Client: What is the target, and where does the binder sit on it?

Consultant: It is a PqqD family protein from an Oscillospiraceae bacterium, possibly a single domain of it. The binder, a 118-residue nanobody, covers a set of strands along with nearby loops and parts of helices. Every structure and binding outcome here is computed, and none is measured.

Client: These are the starting sequences, numbered sequentially along each chain rather than by an antibody scheme.

Target: MKLKYNFVMNKVADKTVAVAVGDDLANFGGFIKMNDTGAFIFGLLKKDITKEEIINAVMNEYEGVTKPEAEASVSEFLDQLKQSDVIE

Nanobody: QVQLVESGGGLVQAGGSLRLSCAASGSIFSIDLYGWYRQAPGKERELVAAISLSSGSTYYADSVKGRFTISRDNAKNTVYLQMNSLKPEDTAVYYCAAVGENDIIGYWGQGTQVTVSS

The two are predicted to dock like this:
């Protein structure tokens, strides 16, 4: 799975916002708000990656996160992105 | 759905000031984040200023720090951008942006033109 569009990300307080760049801005007219974990996952989706690889990356990046916790967070975020039609 | 309507743009001489307003209307929900973006001809849309309603924290791009101030009026669902000491490089279309507390997808306004002459 991979992002459909190219994005630029900016951190705003405790949140990250992503905006489509170039011609993609005309095709995706919204912007995406996410927390720090979401921003980490979003960065991984710039290249083709599997859900299991994302879960493993989250567990390696965030000390003390259990596999069930990582799986739940990753699944929820990916479902939100899929509902918004931003993933291939 | 939320509608965002910007106002307050126009032509101003360098060193001048403008105040932009953005009113949110429609199917109103708890807004989590307001932002102001700008896009000059041939350039990418860039974040200029933002305010988190949950934390009260603000963000400013380095190019506008000390000159621009974002603020809000909770009673009116309105966000403002006070723009002081304007420069020709501030010339752009300015877009209001907002996203709800329970949403990940935000929305843009239609934009308001700001033109700063030398």
């Amino acid at each position: 799975m991979k992002l459909k569009y190219n994005f630029v990300m900016n951190k705003v307080a405790d949140k990250t916002v992503a905006v489509a760049v170039g011609d993609d801005l005309a095709n995706f007219g919204g912007f995406i708000k996410m927390n720090d974990t979401g921003a980490f996952i979003f960065g991984l989706l710039k290249k083709d990656i599997t859900k299991e690889e994302i879960i493993n990356a989250v567990m390696n990046e965030y000390e003390g996160v259990t596999k069930p916790e990582a799986e739940a967070s990753v699944s929820e975020f990916l479902d939100q992105l899929k509902q918004s039609d931003v993933i291939e | 759905q939320v509608q965002l309507v910007e106002s307050g743009g126009g032509l101003v001489q360098a060193g001048g000031s403008l105040r932009l307003s953005c009113a949110a209307s429609g199917s109103i929900f708890s807004i989590d984040l307001y932002g102001w973006y700008r896009q000059a001809p041939g350039k990418e849309r860039e974040l200029v200023a933002a305010i988190s309603l949950s934390s009260g924290s603000t963000y400013y791009a380095d190019s506008v720090k000390g000159r621009f101030t974002i603020s809000r009026d909770n009673a009116k669902n309105t966000v403002y951008l006070q723009m002081n000491s304007l420069k020709p490089e501030d010339t752009a279309v300015y877009y209001c942006a907002a996203v709800g507390e329970n949403d990940i997808i935000g929305y843009w306004g239609q934009g308001t033109q700001v033109t700063v002459s030398s």

Each variant is compared with the template, meaning the best design so far. Quick check on asparagine 102 to arginine in the binder's CDR3: gain, loss or wash?

Consultant: A predicted wash. Neither side chain keeps a steady contact with the target, so the added length and positive charge apparently have nothing to work with. Asn102 stays.

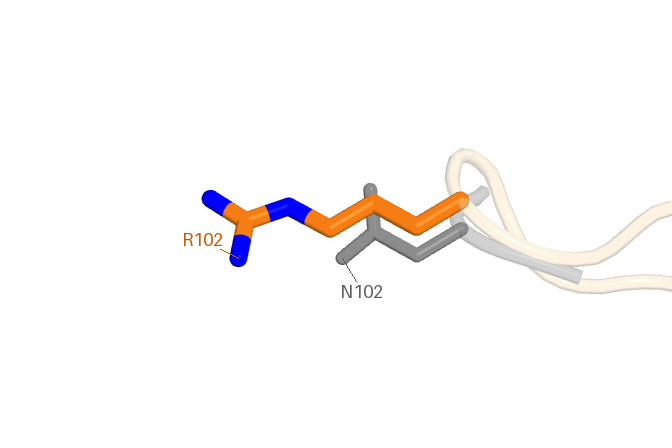
Asparagine 102 to arginine, with the old side chain gray and the new one orange; target residues, blue in the close-ups, are too distant to appear here. In every panel, a dashed line is a polar contact in that particular model; the description keeps to bonds found in a majority of the models.

Client: Rank aspartate 32 to threonine, in CDR1, against the template. Which binds more strongly?

Consultant: The template, by a wide predicted margin. Asp32 lies against the target's Lys15 and forms salt bridges with both Lys15 and Lys33. With threonine, the binder cannot be placed reliably. A neutral side chain cannot pair with those two positive charges, which probably explains the loss.

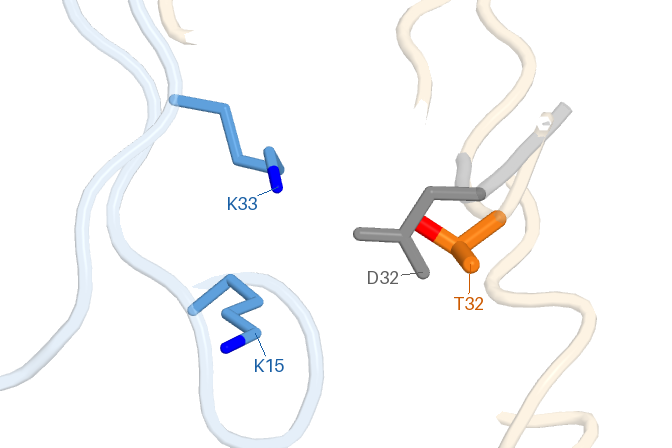
Aspartate 32 to threonine, with the target's Lys15 and Lys33.

Client: How would you classify tyrosine 107 to phenylalanine, in CDR3: enhancing, neutral or detrimental?

Consultant: Neutral for predicted affinity. Either ring only grazes the target's Phe31, and the tyrosine hydroxyl seems to contribute little. The template keeps Tyr107.

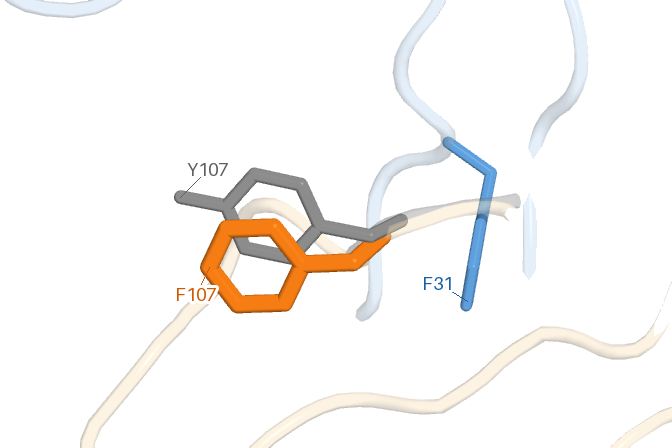
Tyrosine 107 to phenylalanine, beside the target's Phe31.

Client: And tyrosine 107 to glutamate: gain, loss or wash?

Consultant: A wash in the prediction. Glutamate gives up even the faint contact with the target's Phe31 at no evident cost, suggesting that the ring carries little of the interface. The template is unchanged.

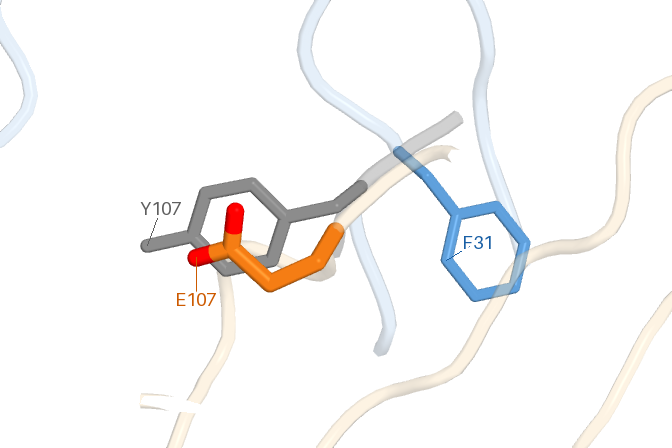
Tyrosine 107 to glutamate, with the target's Phe31.

Client: Which binds more strongly, the template or valine 99 to alanine in CDR3?

Consultant: The template is predicted to. Val99 rests against the target's Phe31 and Lys33, a good setting for a compact hydrophobic group, since lysine has a long nonpolar stem. Alanine removes two methyl groups and leaves the binding arrangement uncertain, probably because it underfills that space.

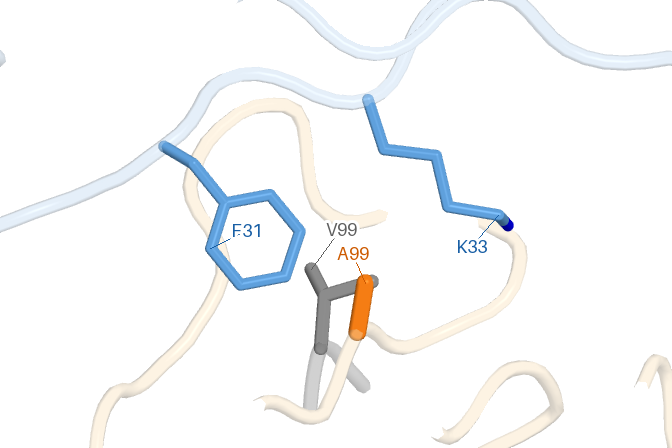
Valine 99 to alanine, with the target's Phe31 and Lys33.

Client: What is the effect on affinity of leucine 33 to tyrosine, in CDR1?

Consultant: Enhancing, as modelled. Leu33 only brushes the target's Val12 and Val17, whereas tyrosine settles against both and also reaches Lys15 and Phe31. The binder's Ser52 gains a hydrogen bond to Lys15 too. The larger ring appears to fill a mostly hydrophobic patch that leucine leaves partly open. This variant becomes the template.

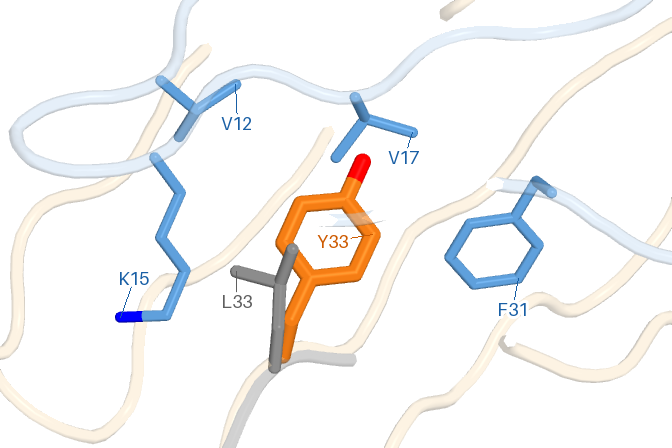
Leucine 33 to tyrosine, among the target's Val12, Lys15, Val17 and Phe31.

Client: Is glycine 106 to tyrosine, in CDR3, a gain, a loss or a wash?

Consultant: A large predicted loss. Gly106 hydrogen bonds backbone to backbone with the target's Phe31, and the tyrosine variant has no dependable placement. Such pairing brings the chains close together, so a bulky ring may not fit, or the loop may need glycine's flexibility.

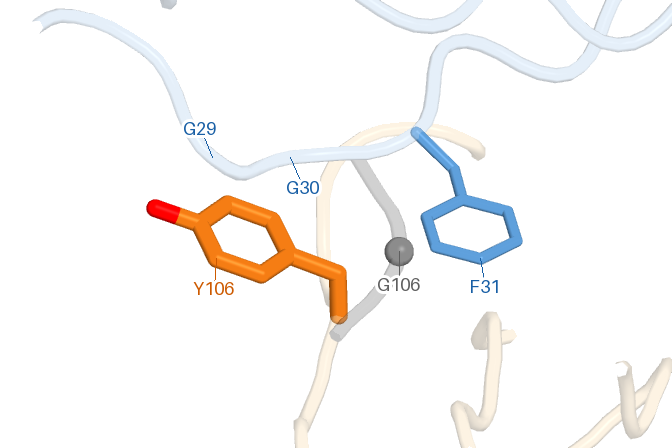
Glycine 106 to tyrosine, near the target's Gly29, Gly30 and Phe31.

Client: How does glutamate 101 to isoleucine, also in CDR3, rank against the template?

Consultant: The template is expected to bind more strongly. Both residues hydrogen bond to the target's Lys33 through their backbone, but in the variant the binder's Tyr33 loses its contact with the target's Lys15. Removing a negative charge near lysines may matter, or the branched side chain may shift the loop. The contacts don't settle which.

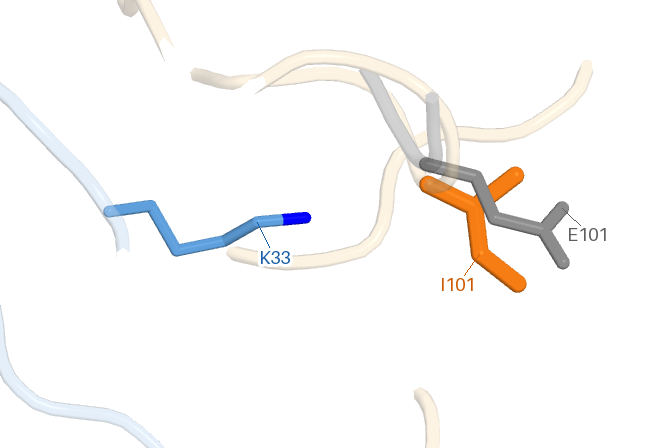
Glutamate 101 to isoleucine, with the target's Lys33.

Client: Classify serine 55 to arginine, in CDR2.

Consultant: Detrimental to predicted affinity. Ser55 just skims the target's Ala13 and Asp14, while arginine lies along Asp14 and forms a salt bridge with it. That looks attractive, so the contacts don't explain the drop. An exposed salt bridge may fail to repay the cost of immobilizing a long side chain. Ser55 stays.

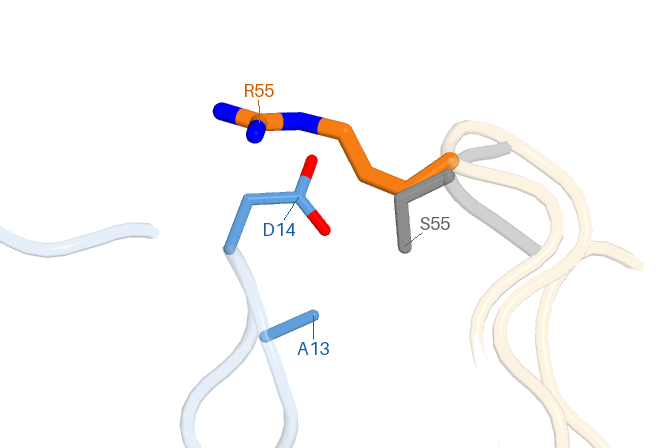
Serine 55 to arginine, beside the target's Ala13 and Asp14.

Client: Quick check on tyrosine 107 to aspartate?

Consultant: A computed loss. Aspartate grazes the target's Phe31 much as tyrosine does, and the binder's Trp108 even picks up a hydrogen bond to the backbone of the target's Gly29. Neither accounts for the result. Since glutamate is tolerated, negative charge alone is an unlikely explanation.

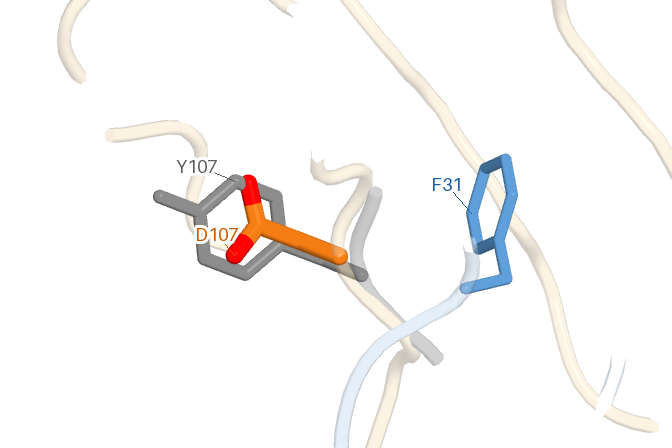
Tyrosine 107 to aspartate, with the target's Phe31.

Client: Rank aspartate 32 to asparagine against the template.

Consultant: The template is far stronger in the prediction. Asp32 bridges the target's Lys15 and Lys33, but with asparagine no trustworthy complex emerges. Asparagine has nearly the same shape and can still hydrogen bond, so together with threonine it points to the negative charge as the missing ingredient.

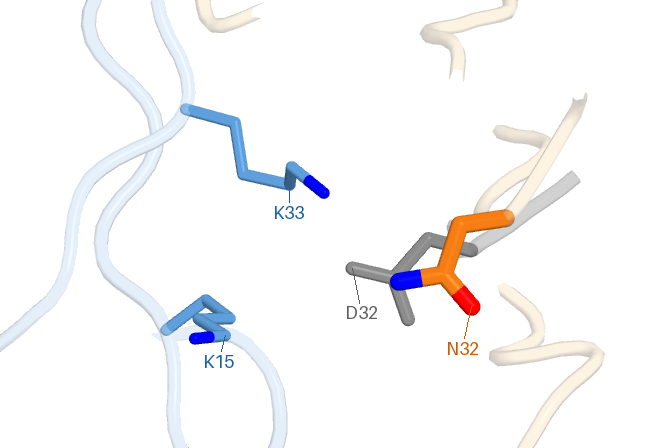
Aspartate 32 to asparagine, with the target's Lys15 and Lys33.

Client: Is valine 99 to leucine enhancing, neutral or detrimental?

Consultant: Strongly detrimental, by prediction. Valine nestles against the target's Phe31 and Lys33, while leucine leaves the binder's position unresolved. Leucine is also hydrophobic, but it is longer and branches farther out. With alanine also worse, this looks like a space that closely matches valine's size and shape.

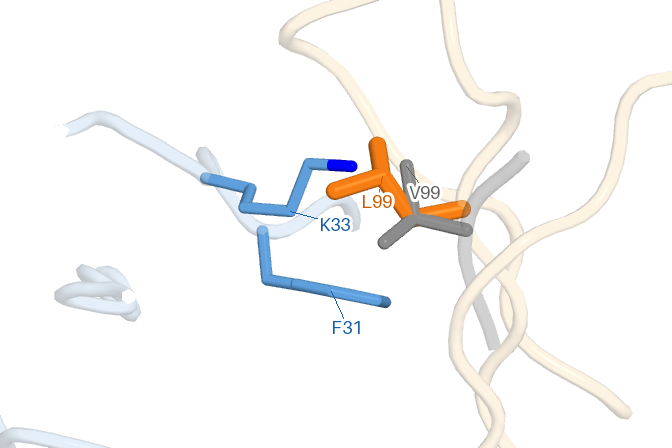
Valine 99 to leucine, with the target's Phe31 and Lys33.

Client: Gain, loss or wash for isoleucine 105 to leucine, in CDR3?

Consultant: A predicted gain. In the template, Ile105 touches the target's Ser84. Leucine keeps that contact and adds Phe28, while the binder's neighboring Ile104 gains contacts with the target's Ile32 and Leu81. The two side chains are the same size, so moving the branch point probably seats the loop better on this hydrophobic surface. Leu105 joins Tyr33 in the template.

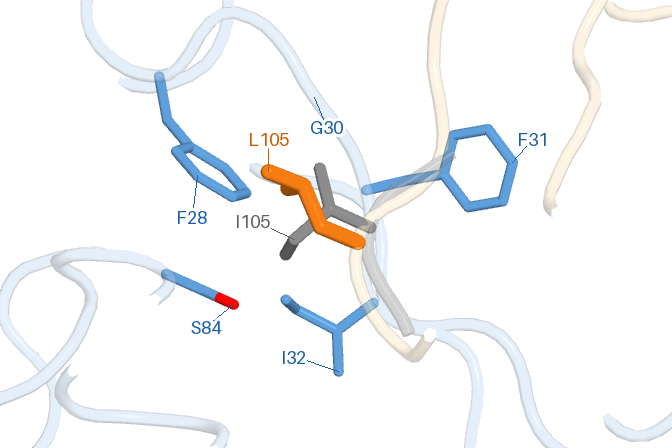
Isoleucine 105 to leucine, among the target's Phe28, Gly30, Phe31, Ile32 and Ser84.

Client: Which binds more strongly, tyrosine 107 to lysine or the template?

Consultant: The variant appears stronger in the prediction. Lysine, like tyrosine, makes only glancing contact with the target's Phe31, so the contacts offer no explanation. A longer-range charge effect is possible, though glutamate's neutral result argues against a simple charge rule. Lys107 is carried into the template.

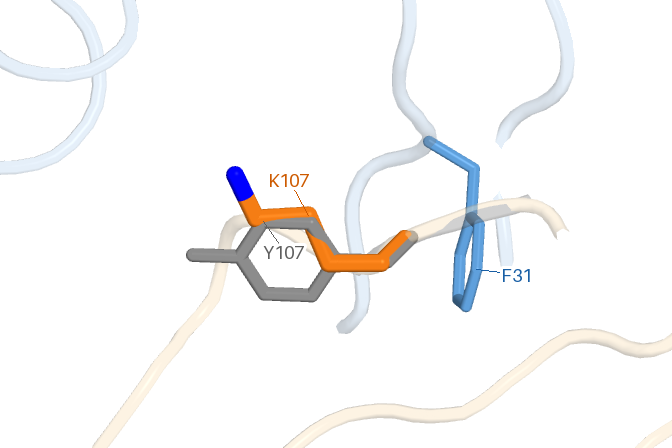
Tyrosine 107 to lysine, beside the target's Phe31.

Client: How do you classify aspartate 32 to glutamate?

Consultant: Detrimental, as computed. Glutamate lies against the target's Lys33 and keeps that salt bridge, but loses the one to Lys15. The binder's Tyr33 also loses contact with Lys15, and its Ser52 loses hydrogen bonds to the target's Asp14 and Lys15. Keeping the charge seems to soften the penalty compared with threonine or asparagine, but the extra carbon apparently misplaces it. Asp32 stays.

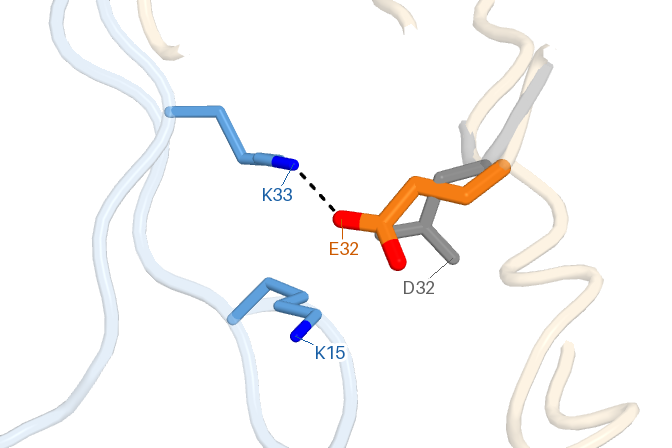
Aspartate 32 to glutamate, with the target's Lys15 and Lys33.

Client: Quick check on alanine 97 to valine, in CDR3?

Consultant: A large loss is predicted. Ala97 sits against the target's Phe31, and with valine there is no reliable docking arrangement. The methyl group probably fills the available room already, so two more would crowd the ring or the surrounding binder residues.

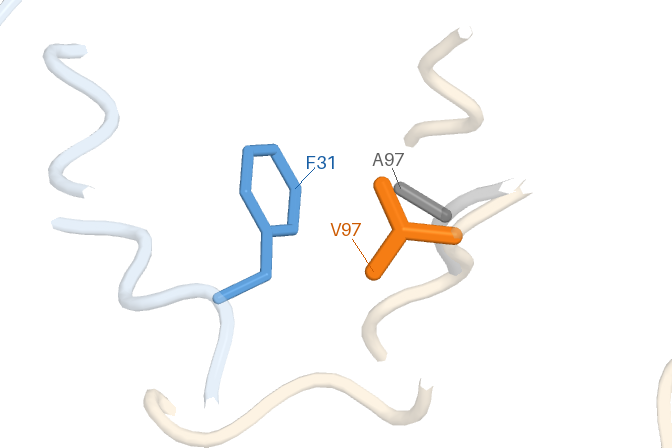
Alanine 97 to valine, with the target's Phe31.

Client: How does isoleucine 28 to threonine, in CDR1, rank against the template?

Consultant: They look equivalent in predicted binding. Neither residue holds a lasting contact with the target, which may be why a more polar side chain is tolerated. The binder's Leu47 loses contact with the target's Asn10, without evident cost. The template keeps Ile28.

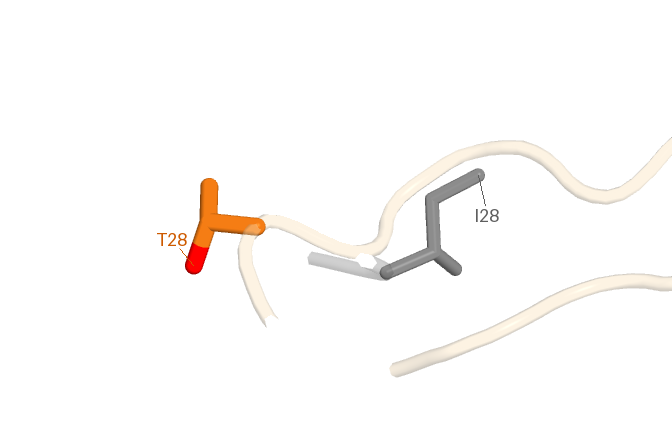
Isoleucine 28 to threonine, with the old binder laid onto the new pose and no target residue near enough to draw.

Client: Which design comes out best overall?

Consultant: The one carrying three mutations: leucine 33 to tyrosine, isoleucine 105 to leucine and tyrosine 107 to lysine. It is predicted to bind far better than the starting nanobody, and its interface is modelled with confidence.

Final nanobody: QVQLVESGGGLVQAGGSLRLSCAASGSIFSIDYYGWYRQAPGKERELVAAISLSSGSTYYADSVKGRFTISRDNAKNTVYLQMNSLKPEDTAVYYCAAVGENDILGKWGQGTQVTVSS

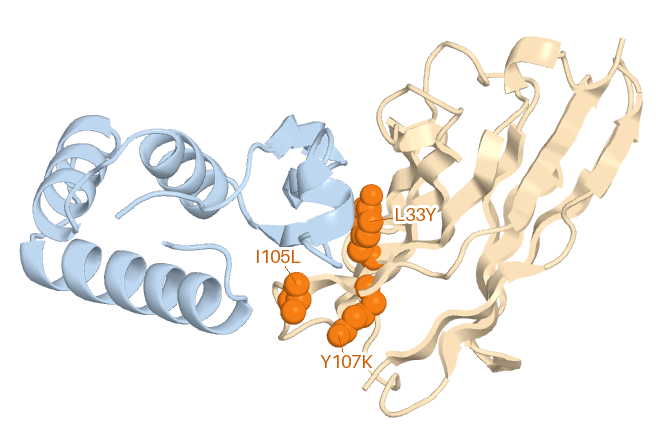
The whole final complex, with the target pale blue, the binder pale orange and the side chains that differ from the start as orange spheres.

Client: So what does this target want from a binder?

Consultant: The predictions favor a close fit around the target's Phe31 and its two lysines, Lys15 and Lys33. On the binder, that means a short acidic side chain, Asp32, to bridge the lysines, and an aromatic Tyr33 to cover the target's Val12, Val17 and Phe31. Ser52 and Ser54 add hydrogen bonds to the target's Asp14 and Lys15.

In CDR3, they favor small Ala97 and compact Val99 against the target's Phe31, with Ile104 and Gly106 pairing backbone to backbone with the target. Hydrophobic Ile104 and Leu105 cover the patch around the target's Phe28, Ile32 and Leu81. The binder's Glu101 is worth keeping and Lys107 is preferred, though the reasons are uncertain. Framework residues Tyr37, Arg45 and Trp108 extend the interface but are untested.

The predictions argue against neutralizing or lengthening the binder's Asp32, resizing Val99, and adding bulk at 97 or 106. They also disfavor arginine at 55, isoleucine at 101 and aspartate at 107. The mutations at binder positions 28 and 102, which make no steady contact, change little.